# Designing a nanobody against the Spo0A C-terminal domain

The target is the sporulation initiation factor Spo0A C-terminal domain-containing protein of a Clostridiales bacterium.

Target sequence: MHMRNSYATAVSLGGNTSKCGYSYLASSGEIIVGLGYFPRNELNEKVYKPVAAIYRTKPHLVAREIARAVEEIWEHGDRERLRDVLGHKIIDKPTPAEVMQALANYIAEGERVIM

Starting nanobody, numbered sequentially: QVQLVESGGGLVQAGDSLRLSCAASGRTSNTVFAGWFRQALGKEREFVAVIMLLAGAPYYTDSVKGRFTISRDNAKNTVYLQMNSLKPEDTAVYYCARGSYFDFDDGRFGESFSYWGQGTQVTVSS

Predicted starting complex, target first:
Amino acid sequence: MHMRNSYATAVSLGGNTSKCGYSYLASSGEIIVGLGYFPRNELNEKVYKPVAAIYRTKPHLVAREIARAVEEIWEHGDRERLRDVLGHKIIDKPTPAEVMQALANYIAEGERVIM
Amino acid sequence: QVQLVESGGGLVQAGDSLRLSCAASGRTSNTVFAGWFRQALGKEREFVAVIMLLAGAPYYTDSVKGRFTISRDNAKNTVYLQMNSLKPEDTAVYYCARGSYFDFDDGRFGESFSYWGQGTQVTVSS
Repeated sequence: MHMRNSYATAVSLGGNTSKCGYSYLASSGEIIVGLGYFPRNELNEKVYKPVAAIYRTKPHLVAREIARAVEEIWEHGDRERLRDVLGHKIIDKPTPAEVMQALANYIAEGERVIM
Repeated sequence: QVQLVESGGGLVQAGDSLRLSCAASGRTSNTVFAGWFRQALGKEREFVAVIMLLAGAPYYTDSVKGRFTISRDNAKNTVYLQMNSLKPEDTAVYYCARGSYFDFDDGRFGESFSYWGQGTQVTVSS
């Protein structure tokens, strides 16, 4: 079976990768791969709660730290790598949702499209 | 499509350790969680541990925290359960499972798992 490493991918985006949001971001991508679709209106229930349970924290803190990681990637990360993971040219700072969805698709490496 | 085979069970005494293995074969691309469950004679199957296969993040039921460790070797497509300080109440058939989602909210962890092994007996005598 062929899937990319979730944590290695998240860390490869650069910035201060010691922030816990990188682990949360990686786990969120992996959970979304498992779901098989992007849970646009169910992020708290389908993504943040499971991640929070795994890392023994609260769903709102998971969401906040993911957002902080996306900001860190944007300000101090590798823009070319971010473009590769997103799969398109970057015009504006991506939202946390956009990064999570792109990460899930990148991790799955064409096994299926996560919409 | 995914086949799971447990090994490593046996008869041991209280305080001993055992290591269970779960080798997976077939298409595992949609299975992002792997877990261990157990069923004692006359009881319902209960959750023991789960791990996110790529991230490596583990989660345990309270009764095994600090004594059991779940781990994985992705190169071998194998998940392990290291069981230390075993107690007679750990006696059960242990099953490995793989799934695409894990619902932490309602305690019905097994409903998230689509693939199950055949089980391996662990017996801990006093």

All structures and binding effects described here are computed predictions, not measurements.

## Step 1

Three mutations enter the nanobody together: serine in place of Asn30 in CDR1, leucine in place of Met52 in CDR2, and isoleucine in place of Phe104 in CDR3. The starting design has no reliable pose from which to read contacts.

Predicted binding is improved, and this variant becomes the reference, the design against which new mutations are compared. Leu52 lies against target Ser27, Glu30 and Ile31, Ile104 meets target Lys49 and Ala53, and Ser30 grazes target Gly34 and Arg112. Branched aliphatic side chains may suit these helical surfaces, but the step cannot apportion credit.

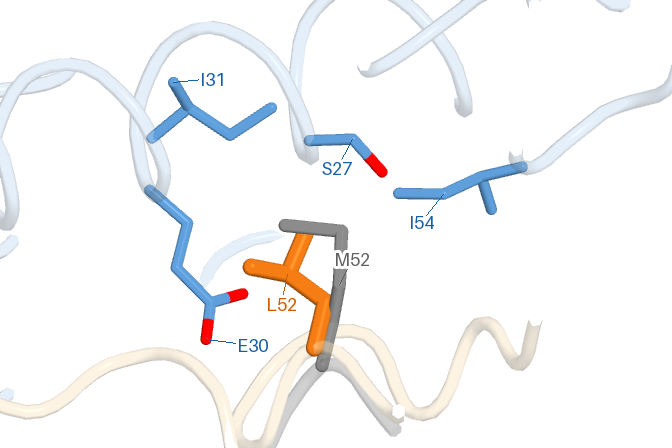
Leucine in place of Met52 beside target Ser27, Glu30, Ile31 and Ile54, with the old side chain gray, the new one orange and target residues blue. In every panel, a dashed line is a polar contact in that particular model; the text counts only contacts that most of the models share.

## Step 2

Isoleucine is tried in place of Tyr59, a CDR2 residue resting on target Ala53 and Ile54.

Predicted binding is reduced, so tyrosine stays. Isoleucine reaches the same two residues, leaving the loss unexplained, though a broad ring may cover this nonpolar patch better.

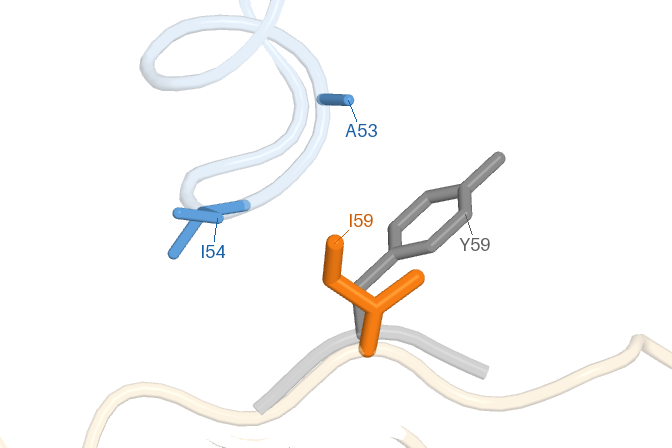
Isoleucine in place of Tyr59, with target Ala53 and Ile54.

## Step 3

Glutamate is put in place of Leu54 in CDR2. The leucine contacts target Met3 and Glu30 and makes a backbone hydrogen bond with Glu30.

The mutation is predicted to be severely damaging, and no dependable pose remains. The site probably needs leucine's nonpolar shape, and a negative charge near target Glu30 may add repulsion.

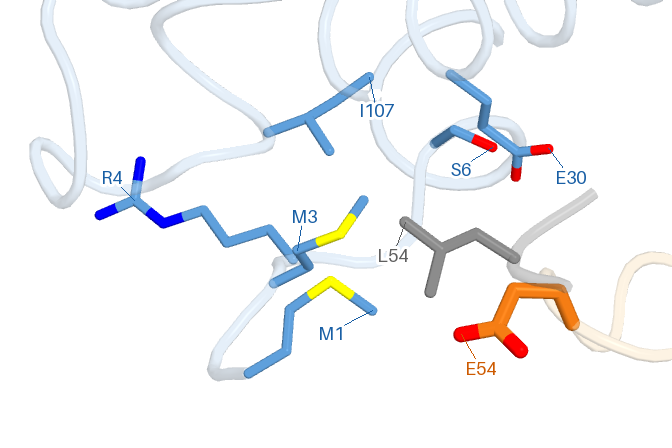
Glutamate in place of Leu54, near target Met3, Ser6 and Glu30.

## Step 4

The next variant has tryptophan in place of Ser100, which sits in CDR3 against target Gly34.

It is expected to be a much weaker binder and cannot be placed reliably. Glycine lets a partner approach the helix closely, probably leaving room for only a very small side chain.

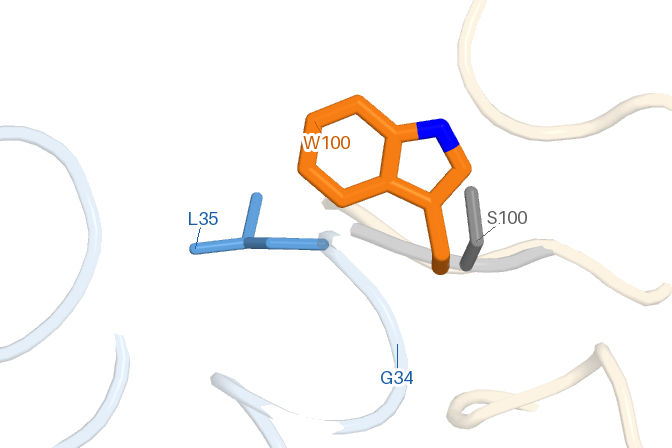
Tryptophan in place of Ser100, overlaid on the reference pose with target Gly34 and Leu35.

## Step 5

Phenylalanine goes in place of Leu52, which nestles against target Ser27, Glu30 and Ile31.

Predicted binding is sharply reduced, and the pose becomes uncertain. Both residues are hydrophobic, so shape is the likely difficulty: a rigid ring may not fit where leucine does.

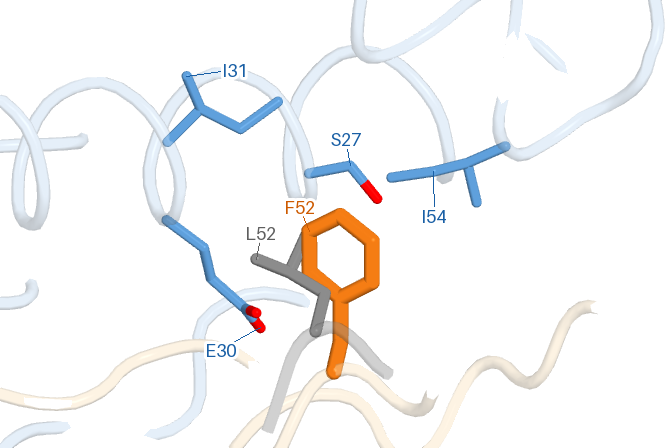
Phenylalanine in place of Leu52, with target Ser27, Glu30, Ile31 and Ile54.

## Step 6

This step puts phenylalanine in place of Leu54, the CDR2 neighbor of target Met3 and Glu30.

The change is predicted to be highly damaging, leaving no trustworthy pose. Taken with step 3, it suggests that being nonpolar is not enough here and that leucine's size and branching matter.

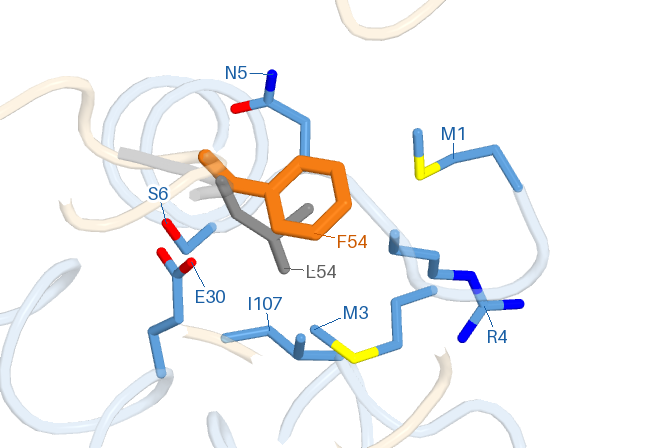
Phenylalanine in place of Leu54, near target Met3, Asn5, Ser6 and Glu30.

## Step 7

Tryptophan is introduced in place of Leu53, whose contact with the target is a backbone hydrogen bond to Glu30.

The mutation is predicted to be advantageous and joins the reference. Trp53 keeps that bond, while neighboring Leu54 gains a backbone hydrogen bond to target Asn5. The ring adds no packing on the target, so it may act by adjusting the conformation of CDR2.

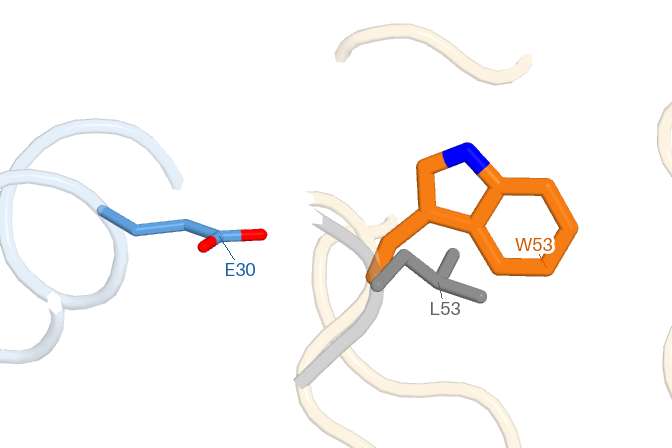
Tryptophan in place of Leu53, with target Glu30.

## Step 8

Arginine is tested in place of Phe109, a CDR3 residue with no consistent contact with the target.

Predicted binding is greatly improved, and the reference now carries Arg109 along with the mutations of steps 1 and 7. The arginine makes no lasting target contact either. However, nanobody Val32 now meets target Val33, and Tyr101 settles onto target Ile31 and Leu35. The effect appears indirect, perhaps through a change in how CDR3 folds against the nanobody.

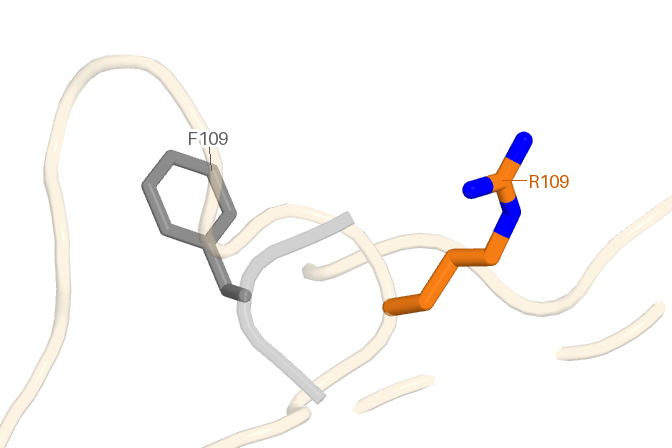
Arginine in place of Phe109, with the earlier binder overlaid on the new pose and no target residue near enough to draw.

## Step 9

Three mutations are combined: tyrosine in place of Phe33, proline in place of Leu54, and aspartate in place of Pro58. Phe33 in CDR1 rests on target Ile31, Leu54 contacts target Met3, Asn5 and Glu30, and Pro58 in CDR2 only brushes target Ile54.

The variant is expected to be a far weaker binder, with no credible pose. Proline lacks an amide hydrogen and could disrupt the backbone bonds of position 54 to target Asn5 and Glu30, although the other mutations may contribute.

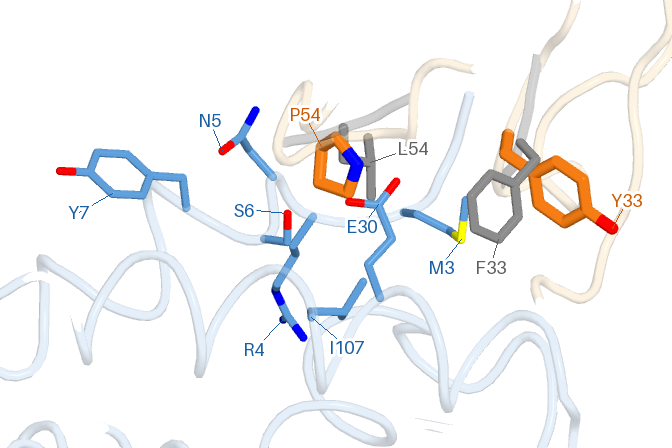
Proline in place of Leu54 and tyrosine in place of Phe33, overlaid on the reference pose near target Met3, Asn5 and Glu30.

## Step 10

Here the nanobody receives tyrosine in place of Val32, proline in place of Ala55, and arginine in place of Pro58. Val32 contacts target Glu30, Val33 and Gly34, the Ala55 backbone hydrogen-bonds to target Ser6 and Glu30, and Pro58 skims target Ile54.

Predicted binding is greatly reduced, and the binding mode is unresolved. Tyrosine could crowd the helix and proline could break the backbone bonding, but neither is tested alone.

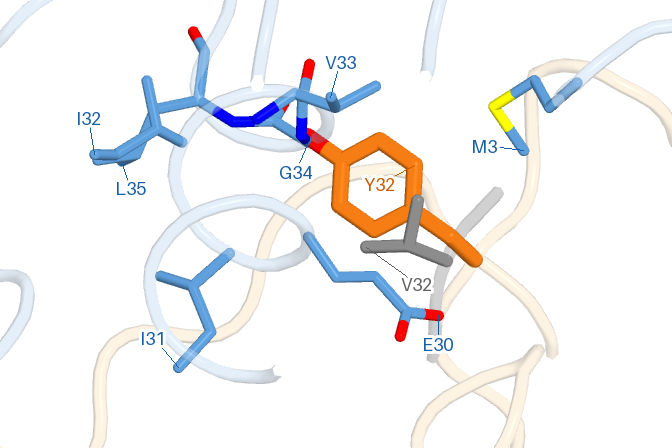
Tyrosine in place of Val32, overlaid on the reference pose near target Glu30, Val33 and Gly34.

## Step 11

This variant has lysine in place of Arg27, tyrosine in place of Ser29, and threonine in place of Ser100. In CDR1, Arg27 has no persistent target contact and Ser29 lightly touches target Met1, Met3 and Glu111. Ser100 lies against target Gly34.

The combination is predicted to be very damaging and yields no reliable pose. Crowding at position 100 would agree with step 4, but the CDR1 mutations could equally be responsible.

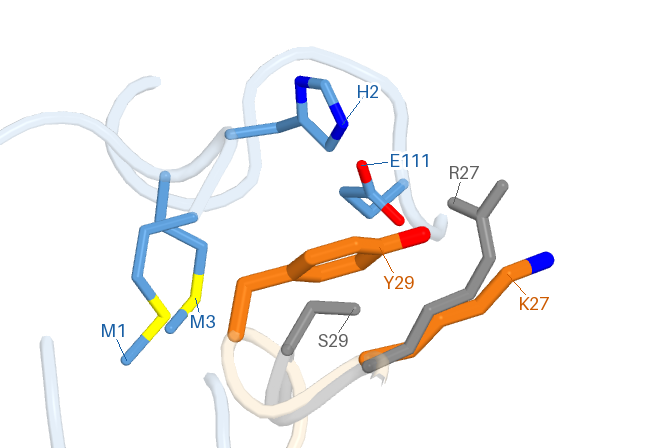
Tyrosine in place of Ser29 and lysine in place of Arg27, overlaid on the reference pose near target Met1, Met3 and Glu111.

## Step 12

Arginine is put in place of Leu52, at the site formed by target Ser27, Glu30 and Ile31.

A much weaker binder is expected, and no pose can be assigned with confidence. Arginine could in principle pair with Glu30, but its long, charged side chain probably cannot reproduce leucine's compact packing.

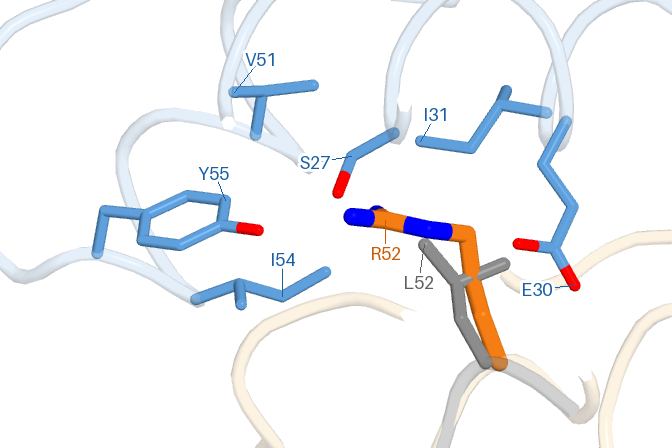
Arginine in place of Leu52, overlaid on the reference pose near target Ser27, Glu30, Ile31 and Ile54.

## Step 13

Tyrosine goes in place of Ile104, which in the current reference rests on target Pro50 and Ala53.

Predicted binding is reduced. Tyrosine keeps both contacts and adds target Ile54, but three others disappear: nanobody Val32 with target Val33, Phe33 with target Ile31, and Tyr59 with target Ile54. The larger ring may shift the nanobody, costing more than it gains.

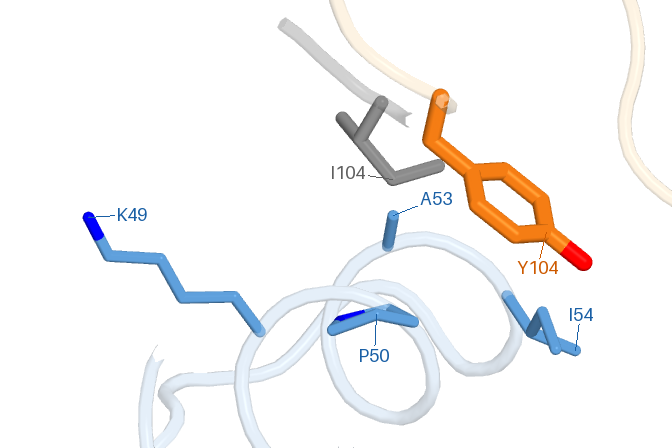
Tyrosine in place of Ile104, with target Lys49, Pro50, Ala53 and Ile54.

## Step 14

Methionine, the starting residue, is restored in place of Leu52, against target Ser27, Glu30 and Ile31.

The reversion is predicted to be severely damaging, and the pose is again uncertain. Methionine resembles leucine in size but is unbranched and more flexible, so it may fill the site less snugly. This suggests that Leu52 contributed to the gain in step 1.

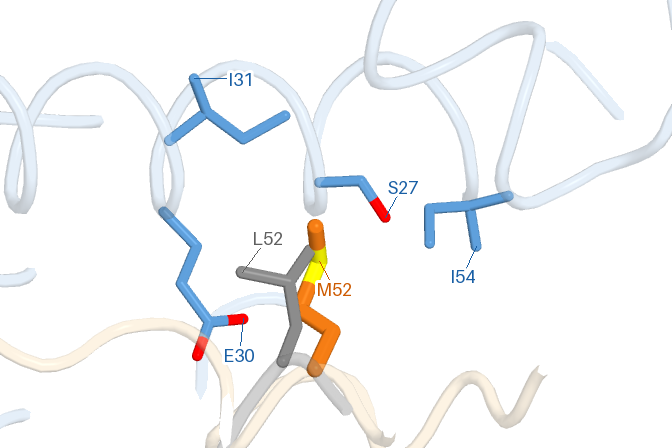
Methionine in place of Leu52, with target Ser27, Glu30, Ile31 and Ile54.

## Step 15

Serine is tried in place of Tyr101. This CDR3 tyrosine contacts target Ile31, Leu35 and Lys46 and hydrogen-bonds to the Lys46 backbone.

Predicted binding is strongly reduced. Serine only grazes target Leu35, while nanobody Val32 loses its packing on target Val33 and Leu54 its packing on target Asn5. Tyrosine probably anchors the interface by bridging two helices, with a reach that serine lacks.

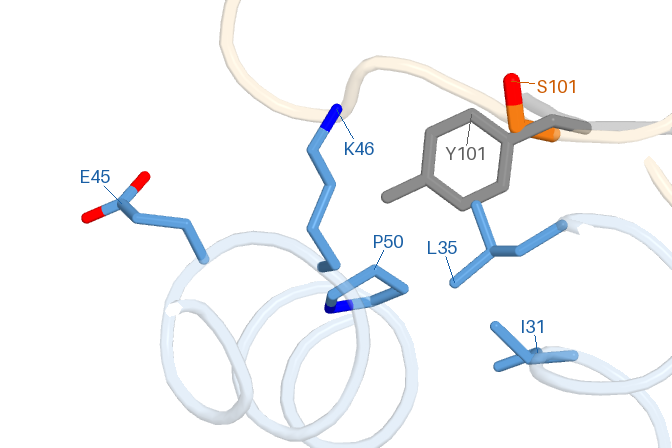
Serine in place of Tyr101, near target Ile31, Leu35 and Lys46.

## Step 16

CDR2 receives tyrosine in place of Leu52, tyrosine in place of Leu54, and phenylalanine in place of Pro58. The leucines flank target Glu30, with Leu52 also on target Ser27 and Ile31 and Leu54 on target Met3 and Asn5. Pro58 lies at the edge of target Ile54.

The variant is expected to be a far weaker binder and has no dependable pose. The individual effects cannot be separated, but the loss agrees with steps 5 and 6, where a ring at either leucine position is enough to do harm.

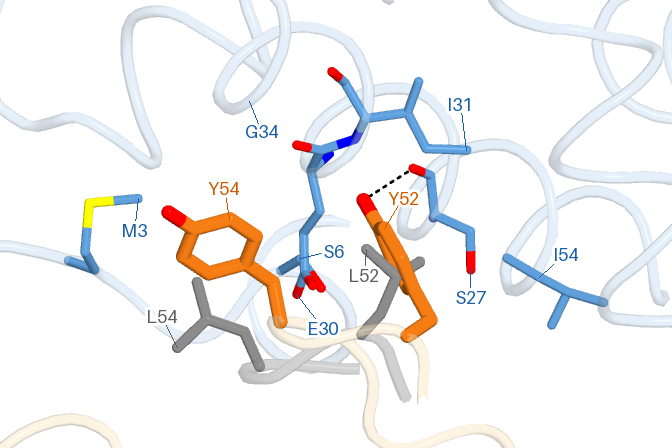
Tyrosines in place of Leu52 and Leu54, near target Met3, Ser27, Glu30 and Ile31.

## The final design

The best design is the reference established in step 8, which differs from the start by Ser30, Leu52, Trp53, Ile104 and Arg109. Its predicted binding is greatly improved over the starting design, and its interface is modelled with confidence.

Final sequence: QVQLVESGGGLVQAGDSLRLSCAASGRTSSTVFAGWFRQALGKEREFVAVILWLAGAPYYTDSVKGRFTISRDNAKNTVYLQMNSLKPEDTAVYYCARGSYFDIDDGRRGESFSYWGQGTQVTVSS

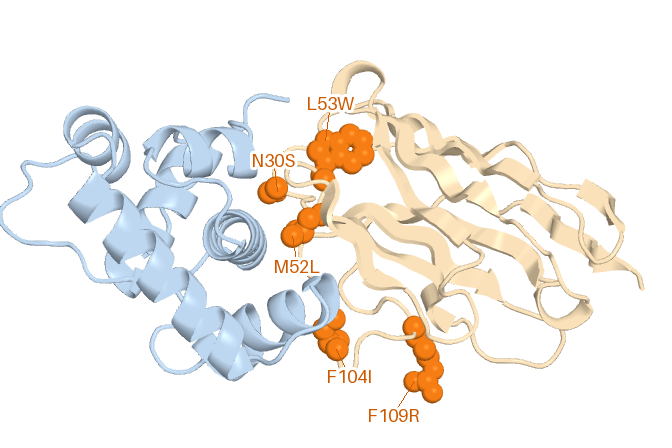
The final complex, with the target pale blue, the nanobody pale orange, and side chains that differ from the start as orange spheres.

## What this target wants from a binder

The predictions favor a close fit around target Glu30 and Ile31. Glu30 hydrogen-bonds to the backbone of nanobody residues 53 to 55, and target Asn5 and Ser6 extend this network. Leucine is preferred at both 52 and 54, with tryptophan between them. Nanobody Val32, Phe33 and a small residue at 100 cover the same helix, though the first two are never varied alone.

On the neighboring target helix, the predictions favor nanobody Tyr101 reaching across to target Lys46, isoleucine over tyrosine at 104, and tyrosine over isoleucine at 59. Nanobody Asp105 forms a modelled salt bridge with target Lys49 but also lies near the like-charged target Glu45, and its value is untested. Away from the contact surface, arginine is strongly favored over phenylalanine at 109.

The changes to avoid, according to the predictions, are rings or charged side chains at 52 and 54, methionine at 52, bulk at 100, and a short side chain at 101. Proline at 54 or 55 is also suspect, although it appears only alongside other mutations.